User: The target is the cytotoxic translational repressor of a toxin-antitoxin stability system from Methanomicrobiales.

Target sequence: MPYTVIWTEKALKNLKKLPRETAARIVAAVERTRANPLDHLHPLRGSPYFKLRVGNYRVILDLRKKAMIVYVIKVGKRENVYDRI

Starting nanobody: QVQLVESGGGLVQAGDSLRLSCAASGRGTSFLNVAWFRQAPGKEREFVAAIFLIVDKTYYADSVRGRFTISKDNAKNTVNLRMNSLKSEDTAIYYCAATRLSPLSYYNKEEFYSYWGQGTQVTVSS

Predicted complex (target, then binder):
Amino acid sequence: MPYTVIWTEKALKNLKKLPRETAARIVAAVERTRANPLDHLHPLRGSPYFKLRVGNYRVILDLRKKAMIVYVIKVGKRENVYDRI
Amino acid sequence: QVQLVESGGGLVQAGDSLRLSCAASGRGTSFLNVAWFRQAPGKEREFVAAIFLIVDKTYYADSVRGRFTISKDNAKNTVNLRMNSLKSEDTAIYYCAATRLSPLSYYNKEEFYSYWGQGTQVTVSS
Repeated sequence: MPYTVIWTEKALKNLKKLPRETAARIVAAVERTRANPLDHLHPLRGSPYFKLRVGNYRVILDLRKKAMIVYVIKVGKRENVYDRI
Repeated sequence: QVQLVESGGGLVQAGDSLRLSCAASGRGTSFLNVAWFRQAPGKEREFVAAIFLIVDKTYYADSVRGRFTISKDNAKNTVNLRMNSLKSEDTAIYYCAATRLSPLSYYNKEEFYSYWGQGTQVTVSS
């Protein structure tokens, strides 16, 4: 019933650069969206992607409703995360 | 293209220690969780230990808690299983498994692991 969350190689590399507690909060926040992603995720203007806010960080996600998969594409600070989407 | 390779298996006496290592090679070697599973002859594969790599949180089957330690080695980029106080019932093929899924509630379920090594034999004689 809940969505499967798949972390892309890029998103995992993004997490590895963050302080451990910050990375853990981001993973937990993404995990909380699995049951009802549309309740937590906001469309990213001008893009097929969604965003999730975690403090000063943003998570960019690709929601595949038919497959019930959420791909985590990228993680970064608010000021940088939208570059080259 | 990701390959997991286990090493460190062998024949030991009851009470001995062994250290297993799991190395990943190829593209896309970043994972959220790594686990060890084992399969004794004639039995189903069972969970041994797992590590959630972001915060180094570890999990153990009841049968190995207190004797086995899973850890990561950042210098060698491996995940290790140190096995102390080995018993004959620990005799099995030990498999390393890894995933990029978020298996926080399912860390002990083999179906959530997408990448598997070929296994290393551990034999504990009494």

Model: All structures and effects discussed here come from computational modelling of the interface, with no experimental measurement.

User: Numbering sequentially along each chain, what does S102V do in the nanobody's CDR3?

Model: Ser102 has no assignable contacts, because the starting nanobody cannot be placed reliably on the target. The mutation is expected to hurt. Valine trades a hydroxyl for a branched hydrocarbon, but the placement stays uncertain, so no contact explains the loss. The start remains the working design.

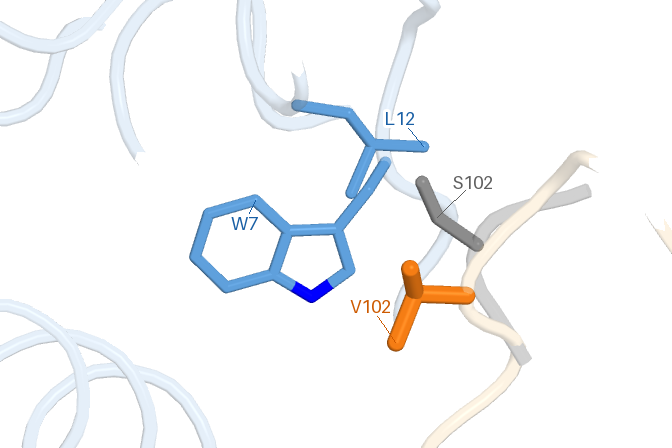
S102V near target Trp7 and Leu12, with the old binder overlaid on the new pose, the old side chain gray, the new one orange and target residues blue. Throughout, dashed lines are the polar contacts of just the one model drawn; only those that persist from model to model count as bonds in the text.

User: What about D56G in CDR2 together with S102L?

Model: Neither Asp56 nor Ser102 has a known partner. This pair is expected to hurt and is dropped. It removes a negative charge and adds hydrophobic bulk, but the model is too uncertain to blame either change.

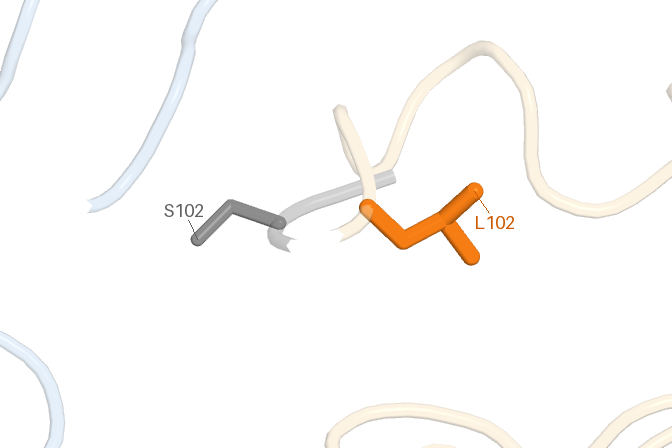
S102L, with the old binder overlaid on the new pose and no target residue near enough to draw.

User: How does F31G in CDR1 fare with V55I in CDR2?

Model: What Phe31 and Val55 touch is unresolved. Changing both is expected to hurt. Glycine removes a ring and can loosen a loop, while isoleucine adds one carbon, but no dependable interface shows which matters.

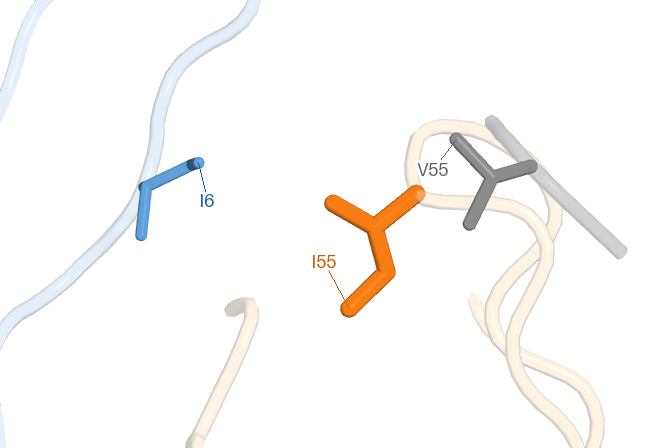
V55I near target Ile6, with the old binder overlaid on the new pose.

User: And F52V alone, in CDR2?

Model: Phe52 has no established contact. Little change is expected from this mutation, and it is not kept. The smaller hydrophobic side chain leaves the nanobody's position just as unclear.

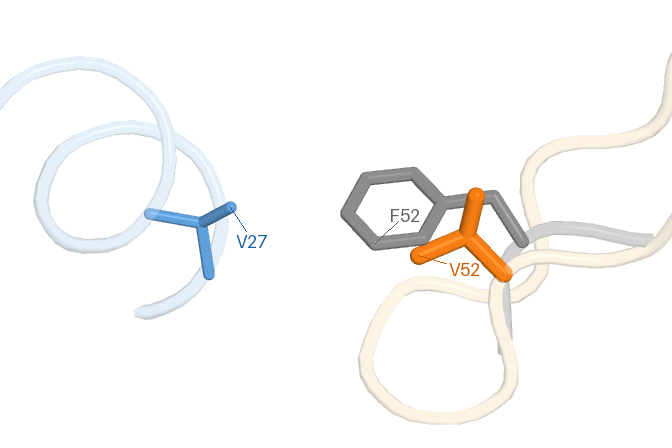
F52V beside target Val27.

User: What happens with I54E, also in CDR2?

Model: The surroundings of Ile54 are uncertain, and glutamate here is expected to hurt. A charge can be costly in place of a hydrophobic group, though no reliable contact confirms that explanation.

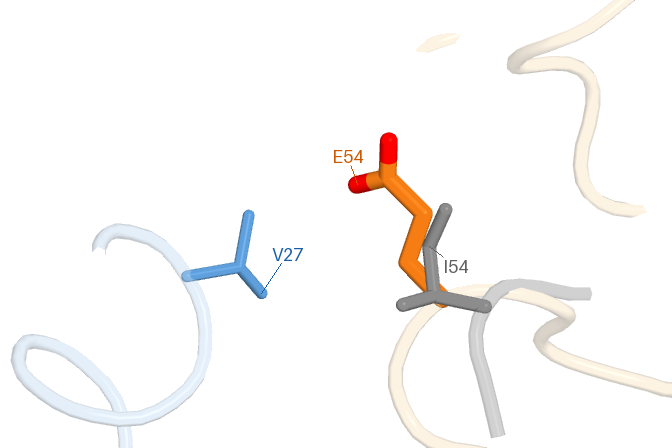
I54E near target Val27, with the old binder overlaid on the new pose.

User: Suppose T29I in CDR1 is combined with S102A.

Model: Thr29, like Ser102, has no defined partner. The combination is expected to hurt. Both mutations remove a hydroxyl, but with the docking unsettled, I cannot point to a lost hydrogen bond.

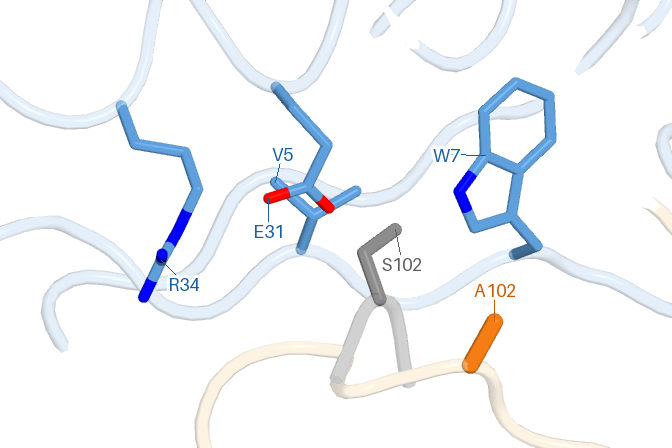
S102A with target Val5, Trp7, Glu31 and Arg34.

User: What about L32E in CDR1 with I54L?

Model: Neither Leu32 nor Ile54 can be matched to a target residue at this stage. The variant is expected to hurt. Adding a charge is chemically more drastic than rearranging a hydrocarbon branch, but the effects cannot be separated, and no clear binding mode emerges.

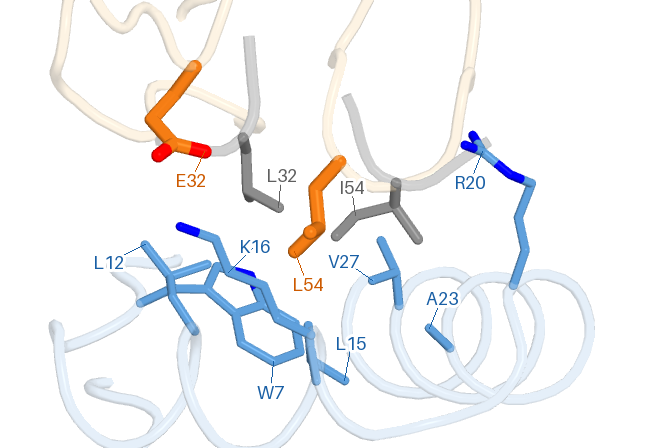
I54L and L32E with target residues including Trp7, Leu12, Leu15 and Val27.

User: How does S102T do?

Model: Ser102 still has no identifiable contacts, and threonine is expected to hurt. The variant offers no trustworthy geometry. Since threonine retains a hydroxyl, that group alone is apparently not enough to stand in for serine.

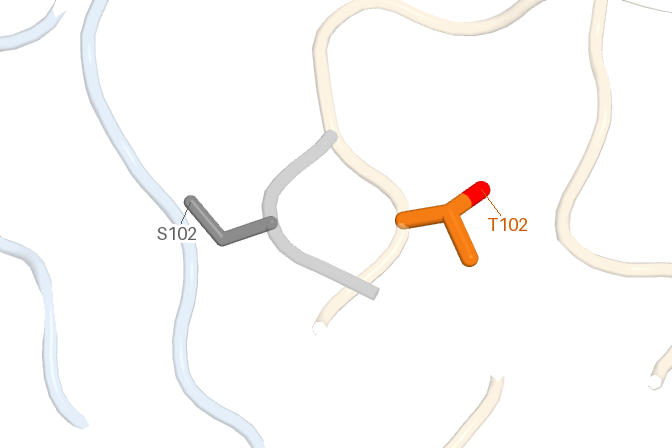
S102T, with the old binder overlaid on the new pose and no target residue within drawing range.

User: And F31Q paired with V55I?

Model: The partners of Phe31 and Val55 remain unknown. Here the pair is expected to hurt, and the interface stays undefined. Both variants that replace Phe31 also carry V55I, so either position could be responsible.

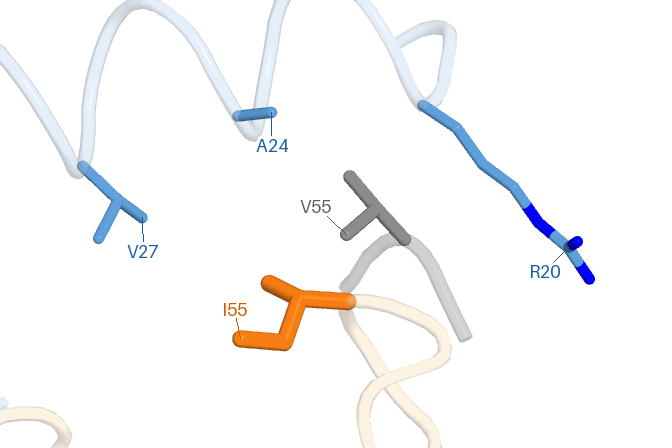
V55I with target Arg20, Ala24 and Val27.

User: What if G28S in CDR1 accompanies S102T?

Model: No contacts can be assigned to Gly28 or Ser102. Together the mutations are expected to hurt, with the placement still doubtful. S102T is unfavorable by itself, so this says little about position 28.

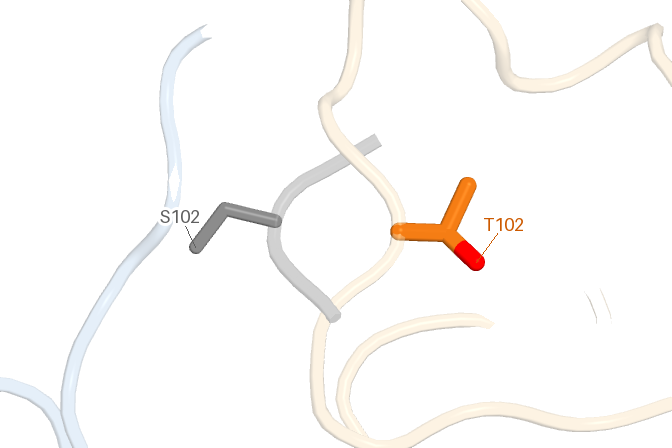
S102T in the double mutant, with the old binder overlaid on the new pose and no target residue close enough to show.

User: How about S30H in CDR1 with D56I?

Model: Ser30 and Asp56 have no settled contacts. These mutations are expected to hurt, so the starting sequence is still the working design. One adds a ring and the other removes a charge, but the model supplies no structural reason for the result.

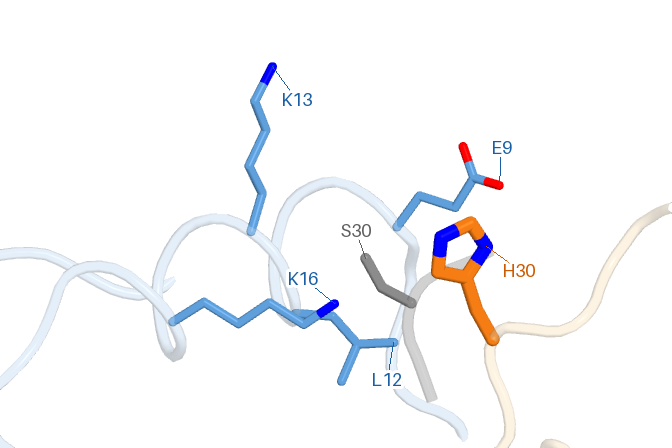
S30H with target Glu9, Leu12, Lys13 and Lys16.

User: What does L101K do in CDR3?

Model: Leu101 has no known partner either. This mutation is expected to help greatly, and the variant becomes the working design. The nanobody now takes a well-defined position, with Lys101 resting against Thr4 on a target strand. Lysine may suit this spot because its hydrocarbon stem can pack while its charged tip stays in water. That one contact does not fully explain so large a gain.

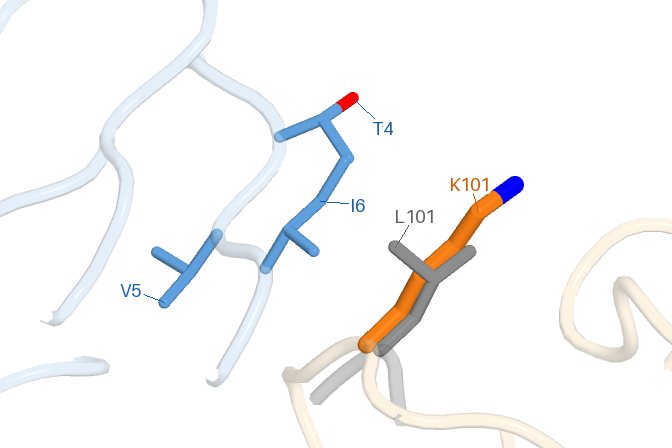
L101K beside target Thr4, Val5 and Ile6.

User: With Lys101 in place, what about S102Y?

Model: Ser102 now pairs backbone to backbone with target Val5, hydrogen-bonds to target Trp7 and lies against target Glu31. Tyrosine is expected to hurt badly and is dropped. The nanobody loses its defined position, plausibly because the ring cannot fit where the loop meets the strand. With valine, leucine and threonine also unfavorable, as is alanine in a double mutant, the site may need both small size and a hydroxyl.

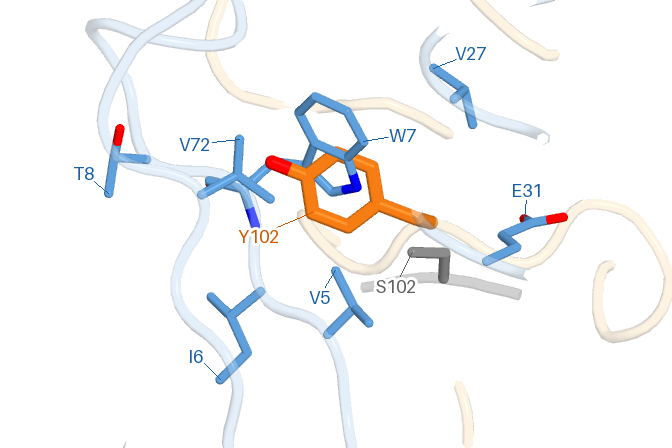
S102Y overlaid on the earlier design's pose, with target residues including Val5, Trp7, Val27 and Glu31.

User: What happens with S30I and V55T together?

Model: Ser30 hydrogen-bonds to target Glu9 and Lys16, makes a further backbone hydrogen bond to Glu9 and touches target Leu12. Val55 sits against target Arg20. The pair is expected to help, and both join the working design.

Ile30 gives up those hydrogen bonds and lies across Leu12, Lys13 and Lys16 of the target helix, while the backbone of binder Gly28 picks up a hydrogen bond to Glu9. Thr55 only grazes target Arg20 and Ala24. Hydrophobic packing on the leucine and the lysine stems may outweigh the lost polar contacts, but neither mutation is tested alone.

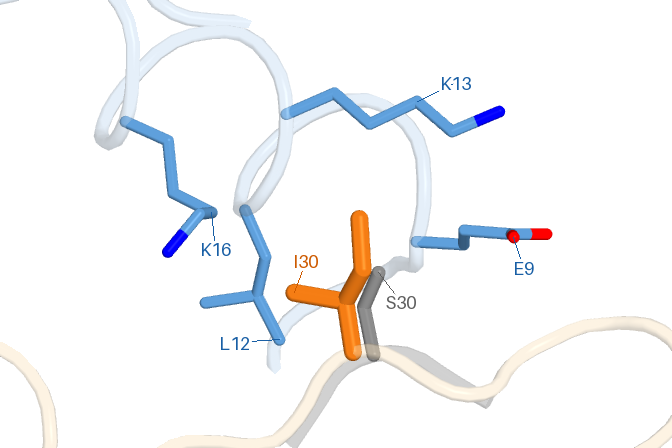
S30I with target Glu9, Leu12, Lys13 and Lys16.

User: And F52H with F112L, which is in CDR3?

Model: Phe52 just brushes target Val27, and Phe112 makes no lasting contact with the target. This variant is expected to help substantially, so both mutations are carried forward.

His52 lightly touches target Val27 and Glu31, while Leu112 still has no steady partner. Elsewhere, binder Ile54 gains packing on target Val27, Arg100 on Glu9, and Lys101 on Ile6. Binder Gly28 loses its hydrogen bond to Glu9, and binder Pro103 comes away from Glu31 and Arg34. The loops may be settling into a better fit, since the mutated residues' own contacts hardly explain the gain. Neither mutation can take sole credit.

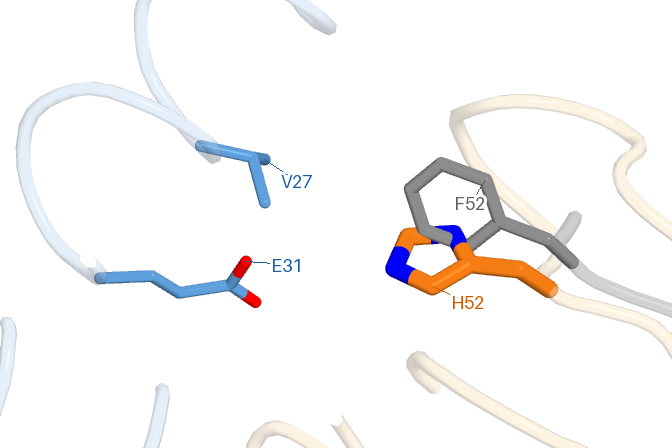
F52H beside target Val27 and Glu31.

User: What does D56M do?

Model: Asp56 lies against target Arg20 and forms a salt bridge with it. Methionine is expected to make little difference, so the working design keeps aspartate. Met56 still packs on Arg20 but cannot pair with its charge. Binder Ile54 gains contact with target Leu12, while binder Lys72 comes near the like-charged target Lys16. These gains and losses may cancel, which suggests that the salt bridge is replaceable.

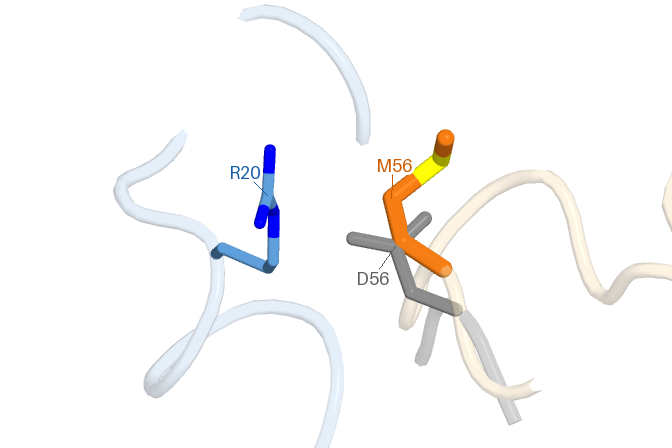
D56M beside target Arg20.

User: How does T29I fare with R100G in CDR3?

Model: Thr29 only skims target Glu9. Arg100 pairs backbone to backbone with target Trp7, packs against Trp7, Glu9 and Leu12, and forms a salt bridge with Glu9. The combination is expected to hurt severely and is not kept. No reliable placement survives. Losing arginine is the likelier cause, since glycine removes its packing and charge and may loosen the paired backbone. However, T29I appears in an earlier unfavorable pair too and may contribute.

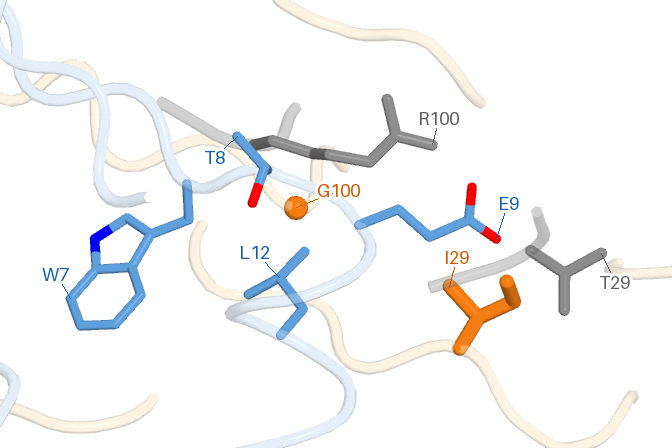
R100G and T29I with target Trp7, Thr8, Glu9 and Leu12.

User: Which design is best overall, and what does this target want from a binder?

Model: The best carries S30I, F52H, V55T, L101K and F112L. It is predicted to bind far better than the start, with a confidently modelled interface.

Final sequence: QVQLVESGGGLVQAGDSLRLSCAASGRGTIFLNVAWFRQAPGKEREFVAAIHLITDKTYYADSVRGRFTISKDNAKNTVNLRMNSLKSEDTAIYYCAATRKSPLSYYNKEELYSYWGQGTQVTVSS

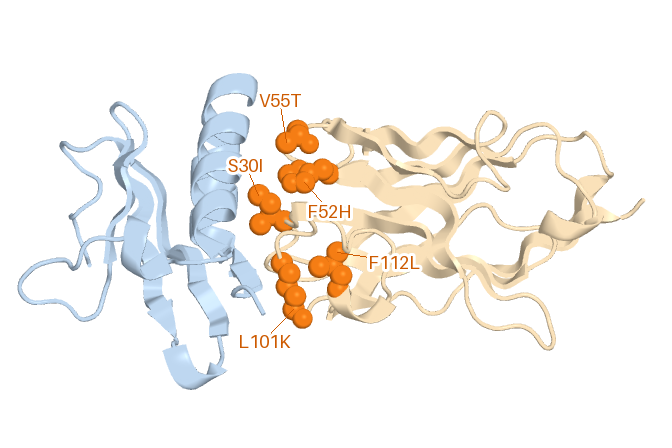
The whole final complex, with the target pale blue, the binder pale orange and side chains that differ from the start as orange spheres.

The predictions favor a CDR3 that runs along the target strand from Thr4 to Trp7, with binder Arg100 and Ser102 making backbone hydrogen bonds to Trp7 and Val5. Position 100 suits a long, positive side chain that packs on Trp7 and Leu12 and pairs with Glu9. At 101, lysine is preferred over leucine and covers target Thr4 and Ile6. Position 102 favors the small serine, which hydrogen-bonds to target Trp7 and Glu31, while binder Leu104 rests on Glu31 and Arg34.

On the target's helices, the modelled contacts are largely hydrophobic. Binder Ile30 covers Glu9, Leu12, Lys13 and Lys16; binder Leu32 meets Trp7 and Leu12; and binder Ile54 sits on Leu15, Ala23 and Val27. Binder Thr55 touches Ala24, and position 56 accepts either aspartate or methionine against Arg20. His52 and Leu112 are favored as a pair, perhaps indirectly.

The predictions argue against replacing Ser102, especially with a large ring, and against glutamate at 54. Less certainly, because they come only in paired mutations, they also disfavor glutamate at 32 and glycine at 100.